Student: What are the two sequences?

Tutor: The target is a Branchiostoma glutathione transferase: MAPKYKLTYFDVRARAEPTRLLFAAAGVEYEDVRVQRQDWEALKPTTPMGQLPLLEVDGVTLCQSMSIARFVARETGMDGMTRLERAQADAFVDELEELVPKLAGLLVFTTDETEKEEKAKALDKMIAEKLGRCEKLSGSEGHLVGNSLLWCDLVFYNIAYNIEELYKAGTLQSYPKLAKVYDTVKANPRIAKWVAERPAGQFNI

The starting binder is a nanobody, numbered sequentially along its chain: EVQLVESGGGLVQAGESLRLSCAASGSISVYNEVGWYRQPPGKQREGVAAIYAFGITKYAESVKGRFAISKANAKNTVYLQMNSLRPEDTAVYYCKVFRRMENYWGQGTQVTVSS

Predicted complex (target, then binder):
Amino acid sequence: MAPKYKLTYFDVRARAEPTRLLFAAAGVEYEDVRVQRQDWEALKPTTPMGQLPLLEVDGVTLCQSMSIARFVARETGMDGMTRLERAQADAFVDELEELVPKLAGLLVFTTDETEKEEKAKALDKMIAEKLGRCEKLSGSEGHLVGNSLLWCDLVFYNIAYNIEELYKAGTLQSYPKLAKVYDTVKANPRIAKWVAERPAGQFNI
Amino acid sequence: EVQLVESGGGLVQAGESLRLSCAASGSISVYNEVGWYRQPPGKQREGVAAIYAFGITKYAESVKGRFAISKANAKNTVYLQMNSLRPEDTAVYYCKVFRRMENYWGQGTQVTVSS
């Protein structure tokens, strides 16, 4: 029987990975379609908003990476246990997602060595401000919000993974509550399995 | 820490071809930037070729059309194919990767092109 969900993105983690982590955490099967960059120009006009990722479900095509992730979080019961927890989770996601284009810009798209140095100084400041705020607001027992794994924890894990593995290892040492959230997500058996088995992709971000 | 080992250098005559290899101690798929640099006699190290994200390649103007960079992730190896070699291509060639805001270099391999 074909999976209910079909996720279409480039062959990278990037904007689709929060949704992939959600499916993994929930143990929900999906079709993970990975488009090659050379095929994108032909595919682009067929997409509703000229962008990837797309999620196809029940004959409907959904767009916008964080709208897709939020929808899947709701479908899998990971958007929040109460309406206020959902709002708090949304706030963490909105705050943290501002880091994503800066990380990608520096780590993937900047080739000039002087420009890398300038962007790294700006990114260090932004990381310190955002993680500092999230540290103050985070729960202390391994979840940003409440007592259960929510999509904000997975969004955080994904961003922190890129910081630790691709940018500056040891960053989380300054944020003990966030470090505990990271370790809690990392230790989740379904997440651990996905991270160990997921494709390397065409580039690392 | 990553270790890079270049090989394939040597003495060749102008017009001939040579292929350099750079073996990495770990997976090269974790690097969004891998490249080759060279240091000609008495000159500063200069960029030759690099692979960036999406397989985007960049070449120094002096080597465009003659050199080709590639990588084999399964073998953790970066290659530089050097065709139509000229005496001015004589240099020590270095492999480089960029990760965690640091450049990691190999020890270099000598390429000498006689006229």

Student: Where do they meet?

Tutor: The binder's CDR1 and CDR2 loops lie against the target's tail, around Phe203 and Asn204, and the stretch from Val108 to Lys116. CDR3 also reaches the target's helical Glu164 to Tyr167. Every structure and binding effect here is inferred by computation, not measured.

Student: Is p.Tyr52Thr an upgrade over the starting design, our first baseline?

Tutor: No, it's a large predicted downgrade. The binder's Tyr52, in CDR2, rests against target Thr111. With threonine there is no reliable bound structure, perhaps because the short side chain cannot replace the ring's broad surface.

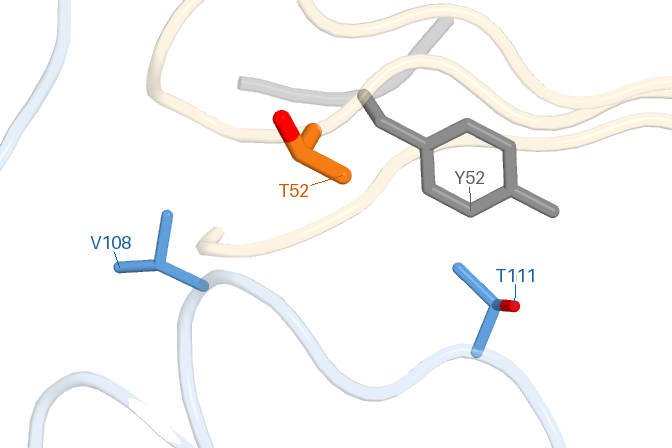
Binder edit p.Tyr52Thr near target Val108 and Thr111, with the old side chain gray, the new one orange and target residues blue. The close-ups each come from a single predicted structure, whose polar contacts are dashed; the text goes by what most predictions agree on, which may be fewer bonds.

Student: Predict the consequence of p.Ser29Arg/p.Tyr52Asn for target engagement.

Tutor: Probably much weaker engagement. Ser29, in CDR1, only grazes target Ala200 and Asn204. The mutant cannot be placed reliably; losing the Tyr52 ring may be enough, though arginine's effect isn't separable.

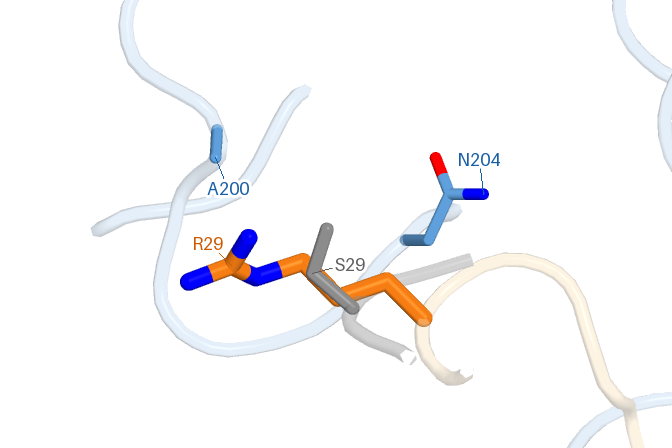
Edit p.Ser29Arg near target Ala200 and Asn204.

Student: What does p.Tyr52Ser do to complex formation?

Tutor: It is predicted to be strongly disfavoured, with no dependable pose. Serine keeps a hydroxyl, but evidently that cannot substitute for a ring against target Thr111.

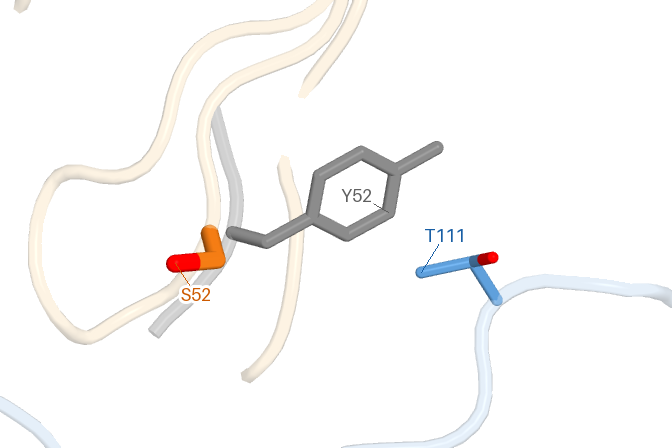
Edit p.Tyr52Ser, overlaid on the baseline pose, near target Thr111.

Student: Is the p.Ala53Leu/p.Arg99Ser mutant a stronger binder?

Tutor: No, it's predicted to be far weaker. In the baseline, Ala53 nestles against target Val108 and Phe203, while CDR3's Arg99 forms a salt bridge and a backbone hydrogen bond with target Glu165. The mutant's placement is uncertain. Crowding by leucine, the lost charge or both could be responsible.

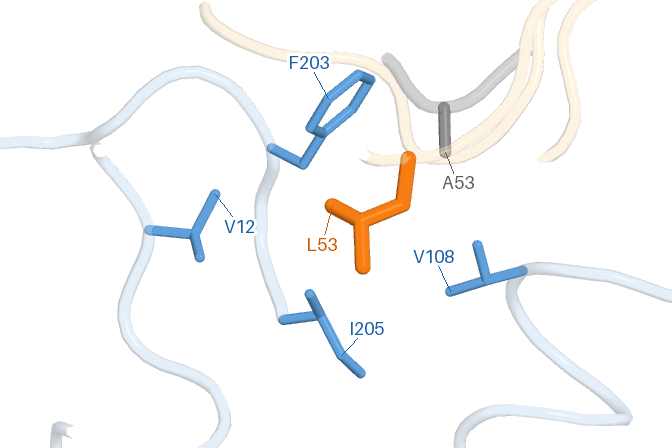
Edit p.Ala53Leu near target Val12, Val108, Phe203 and Ile205.

Student: Would swapping the baseline for p.Arg100Tyr/p.Asn103Phe improve our hit?

Tutor: No, a major predicted setback, with no trustworthy pose. Arg100 pairs with target Glu165, hydrogen-bonds to the backbone from Glu164 to Leu166, and lies against Tyr167. Asn103 merely brushes target Glu113. The lost arginine is the likelier cause, but it isn't isolated.

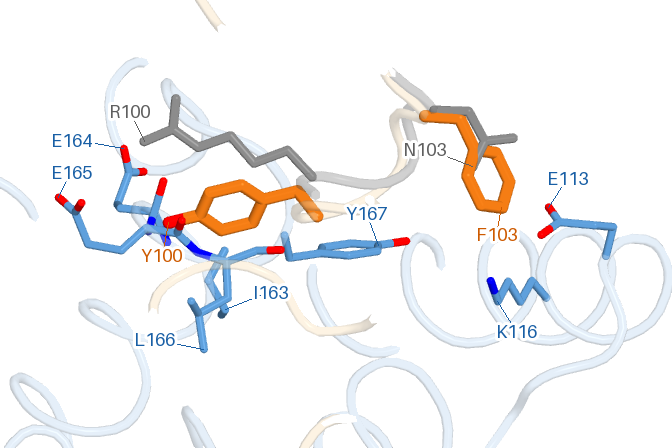
Edits p.Arg100Tyr/p.Asn103Phe, overlaid on the baseline pose, near target Glu113, Lys116 and Ile163 to Tyr167.

Student: How does p.Tyr52Gln alter the interaction?

Tutor: The predicted interaction is greatly diminished, and no convincing complex emerges. Glutamine is longer than serine or threonine, so reach alone seems insufficient at target Thr111.

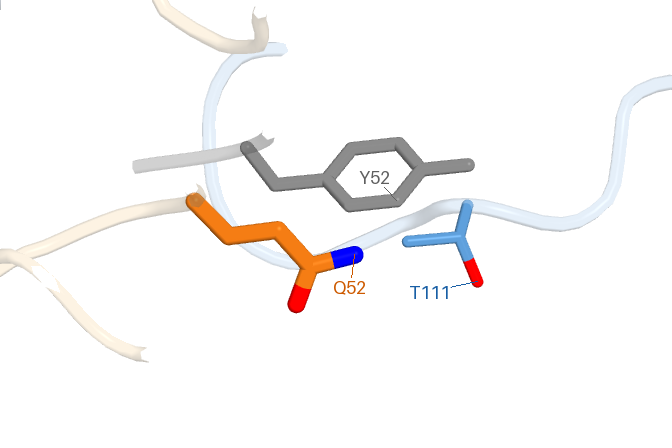
Edit p.Tyr52Gln near target Thr111.

Student: Is p.Ser29Thr/p.Phe98Trp an upgrade over the baseline?

Tutor: Yes, a predicted upgrade, and it becomes the baseline. Thr29 touches target Ala200 and Asn204 as lightly as serine does. In CDR3, Trp98 keeps phenylalanine's contact with target Lys116 and adds Leu107, whose backbone also gains a hydrogen bond from binder Asn32. The larger ring plausibly covers more hydrophobic surface, though neither edit is tested alone.

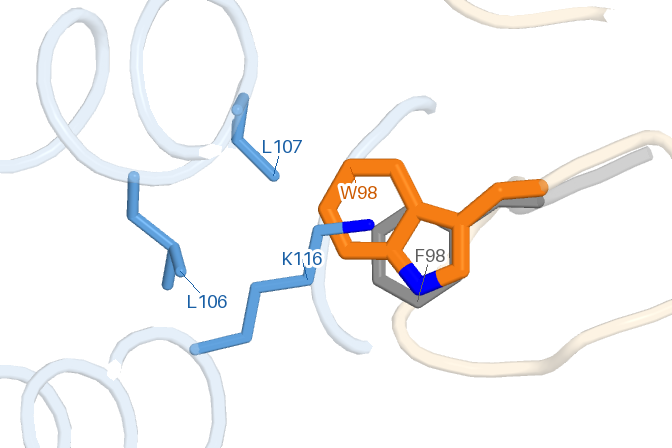
Edit p.Phe98Trp near target Leu106, Leu107 and Lys116.

Student: What does p.Glu33Thr mean for engagement?

Tutor: Probably much weaker engagement. Glu33, in CDR1, sits near the like-charged target Glu113 but forms a salt bridge with Lys116. Threonine leaves no reliable pose, suggesting the bridge outweighs the repulsion.

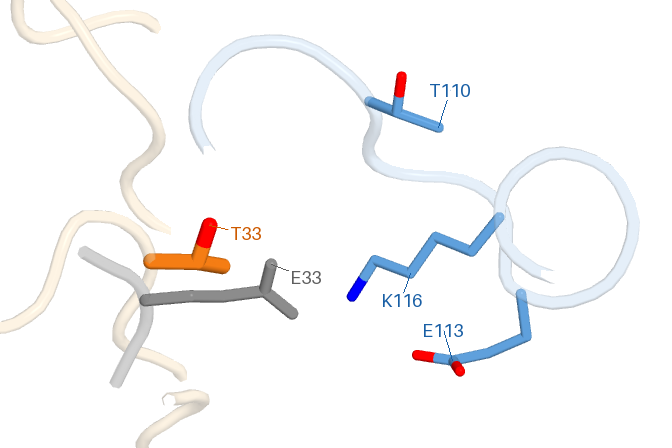
Edit p.Glu33Thr near target Thr110, Glu113 and Lys116.

Student: Predict the outcome of p.Ala53Met/p.Phe54Lys on complex formation.

Tutor: It is predicted to be strongly disfavoured. Ala53 contacts target Phe203, and Phe54 lies against Arg37, Phe109 and Phe203. The mutant finds no settled position. Methionine may be too bulky, or lysine may be repelled by Arg37.

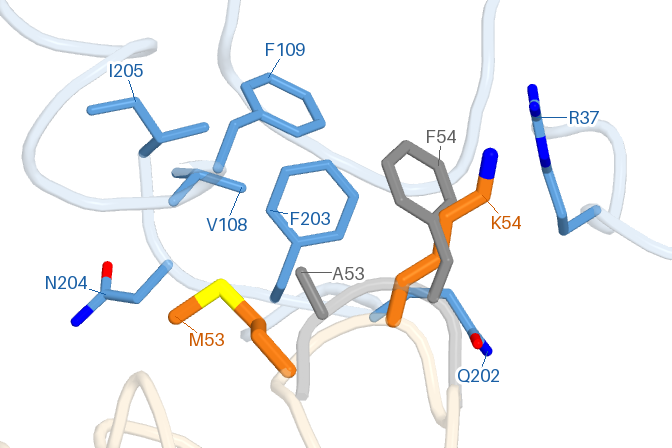
Edits p.Ala53Met/p.Phe54Lys, overlaid on the baseline pose, near target Arg37, Val108, Phe109 and Gln202 to Ile205.

Student: Does p.Tyr52Asp/p.Phe54Trp bind more strongly?

Tutor: No, it's predicted to be far weaker, with no credible pose. The ring facing target Thr111 goes again, which could suffice, so we learn little about tryptophan at 54.

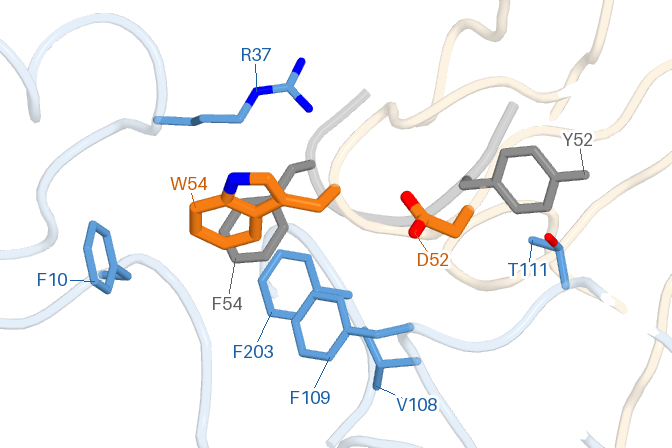
Edits p.Tyr52Asp/p.Phe54Trp near target Phe10, Arg37, Val108, Phe109, Thr111 and Phe203.

Student: Would p.Phe54Tyr/p.Arg100Leu improve our hit?

Tutor: No, a large predicted setback, and the complex is unresolved. Tyrosine only adds a hydroxyl, whereas leucine cannot make Arg100's salt bridge to target Glu165 or its side-chain hydrogen bonds. That points to position 100 without proving it.

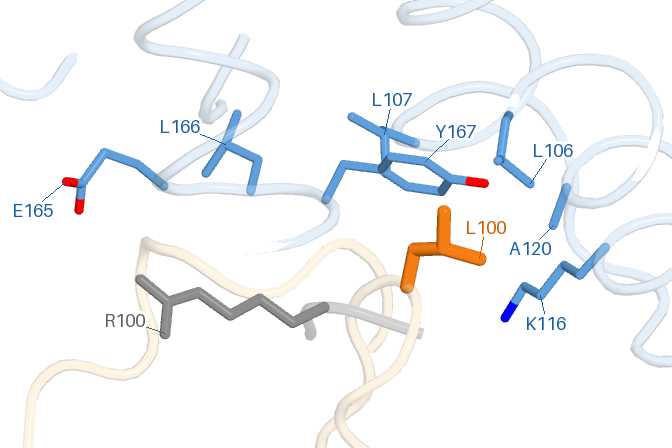
Edit p.Arg100Leu, overlaid on the baseline pose, near target Leu106, Leu107, Lys116, Ala120 and Glu165 to Tyr167.

Student: State how p.Arg100Asp/p.Asn103Thr alters the interaction.

Tutor: It is sharply diminished in the prediction, which offers no reliable pose. Aspartate would bring negative charge to target Glu164 and Glu165, a plausible repulsion. Asn103 has little contact to lose, though its edit may contribute.

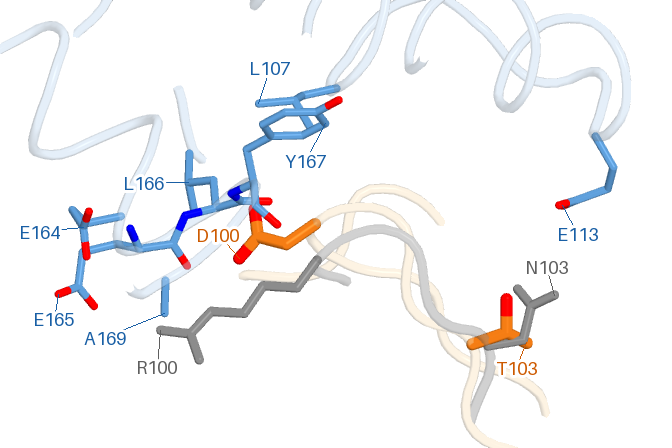
Edits p.Arg100Asp/p.Asn103Thr near target Leu107, Glu113, Glu164 to Tyr167 and Ala169.

Student: Is p.Val30Leu/p.Asn32Leu an upgrade?

Tutor: Yes, a large predicted upgrade, and the new baseline. Val30's backbone hydrogen bond to target Asn204 gives way to packing by Leu30. Asn32's hydrogen bonds to the Leu107 and Asn204 backbones give way to Leu32 sitting against Leu107 and Ile205, which suggests this patch prefers a hydrophobic partner.

The surroundings shift too. Binder Thr29 gains target Phe203 and a backbone hydrogen bond with Asn204, and framework Lys71 bonds to the backbone of target Gln202. Binder Ala53 and Phe54 lose Phe203, and Phe54 also loses Phe109. The two leucines' contributions can't be separated.

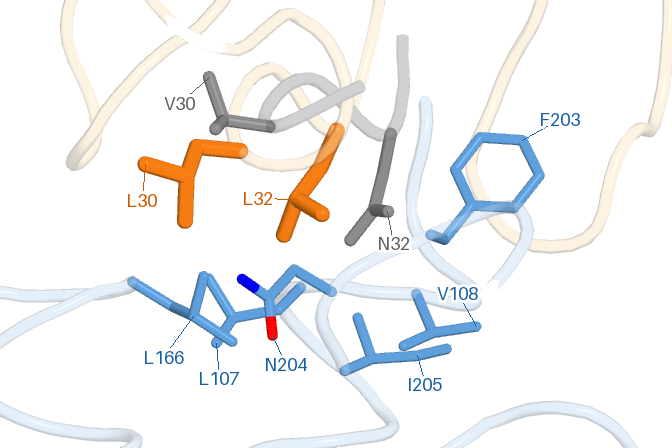
Edits p.Val30Leu/p.Asn32Leu near target Leu107, Val108, Leu166 and Phe203 to Ile205.

Student: Predict the consequence of p.Gly55Pro for engagement.

Tutor: Probably stronger engagement, so it is carried forward. Like glycine, proline only skims target Arg37 and Phe203, so direct contact doesn't explain the gain; it may stiffen CDR2. Binder Ala53 trades target Val108 for Phe203, Phe54 trades Arg37 for Phe109, and Thr29 settles against Ala200.

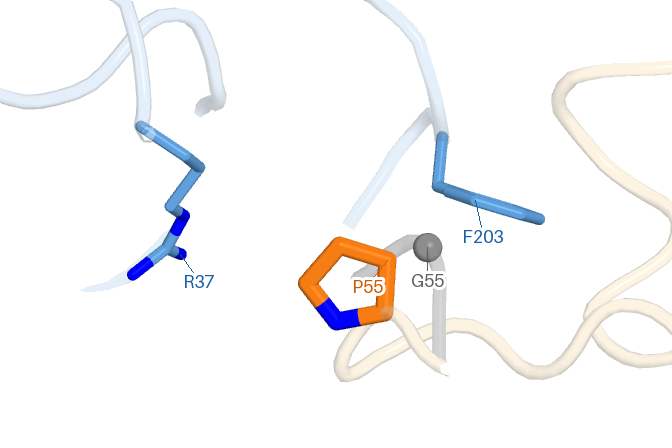
Edit p.Gly55Pro near target Arg37 and Phe203.

Student: How does p.Leu30Ile affect complex formation?

Tutor: It is predicted to be disfavoured. Leucine rests against target Asn204, while isoleucine hardly reaches it, perhaps because it branches closer to the backbone. Binder Ile51 also loses target Phe203. Gains between binder Ala53 and target Val108, and binder Lys58 and target Thr111, apparently don't compensate.

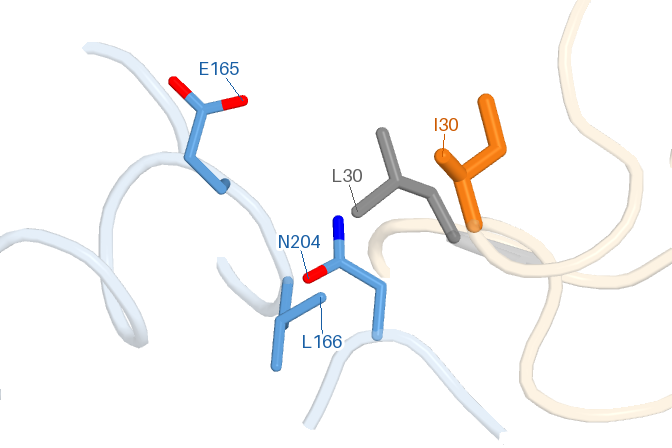
Edit p.Leu30Ile near target Glu165, Leu166 and Asn204.

Student: Is p.Phe54Glu a stronger binder?

Tutor: No, it's predicted to bind about as well, and the baseline stays. Phe54 now touches target Val108, Phe109 and Thr111, while glutamate keeps only Phe109. The ring therefore seems dispensable in this baseline, despite its contacts.

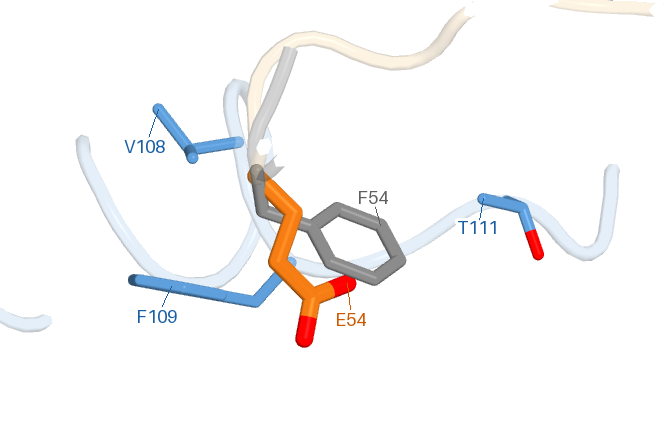
Edit p.Phe54Glu near target Val108, Phe109 and Thr111.

Student: Would swapping to p.Arg99His/p.Met101Phe improve our hit?

Tutor: No, a large predicted setback. His99 loses arginine's salt bridge and hydrogen bond to target Glu165. Phe101 keeps methionine's contacts with target Leu106 and Tyr167 and adds Lys116 and Ala120. CDR2 gains some contacts, but binder Leu32, Ile51 and Lys71 lose theirs with Ile205, Phe203 and Gln202, respectively. The lost charge or a ring that displaces the binder could explain it.

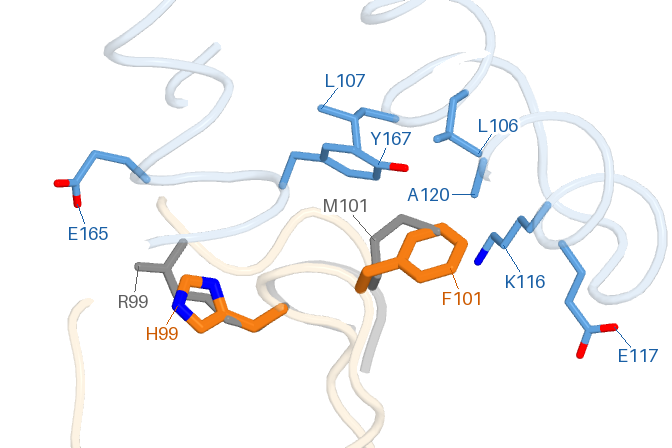
Edits p.Arg99His/p.Met101Phe near target Leu106, Leu107, Lys116, Glu117, Ala120, Glu165 and Tyr167.

Student: Which design is best overall?

Tutor: The one carrying p.Ser29Thr/p.Val30Leu/p.Asn32Leu/p.Gly55Pro/p.Phe98Trp, which has a confidently modelled interface and is predicted to bind far better than the start: EVQLVESGGGLVQAGESLRLSCAASGSITLYLEVGWYRQPPGKQREGVAAIYAFPITKYAESVKGRFAISKANAKNTVYLQMNSLRPEDTAVYYCKVWRRMENYWGQGTQVTVSS

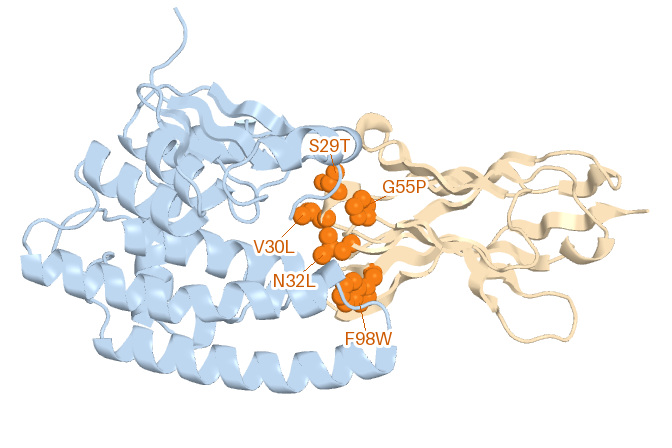
The final complex, with the target pale blue, the binder pale orange and side chains that differ from the start as orange spheres.

Student: So what does this target want from a binder?

Tutor: The predictions favour hydrophobic cover for the target's Leu107 and tail, from binder Leu30, Leu32 and Trp98, with Thr29 alongside, though these arrive in pairs. They favour complementary charges: Glu33 for target Lys116, and Arg99 and Arg100 for target Glu165. In CDR2 they favour Tyr52 against target Thr111 and proline at 55, while 54 tolerates glutamate in the final design.

They argue against smaller polar residues at 52, threonine at 33 and isoleucine at 30. Enlarging Ala53 or replacing either arginine also looks risky, although that evidence comes only from double mutants.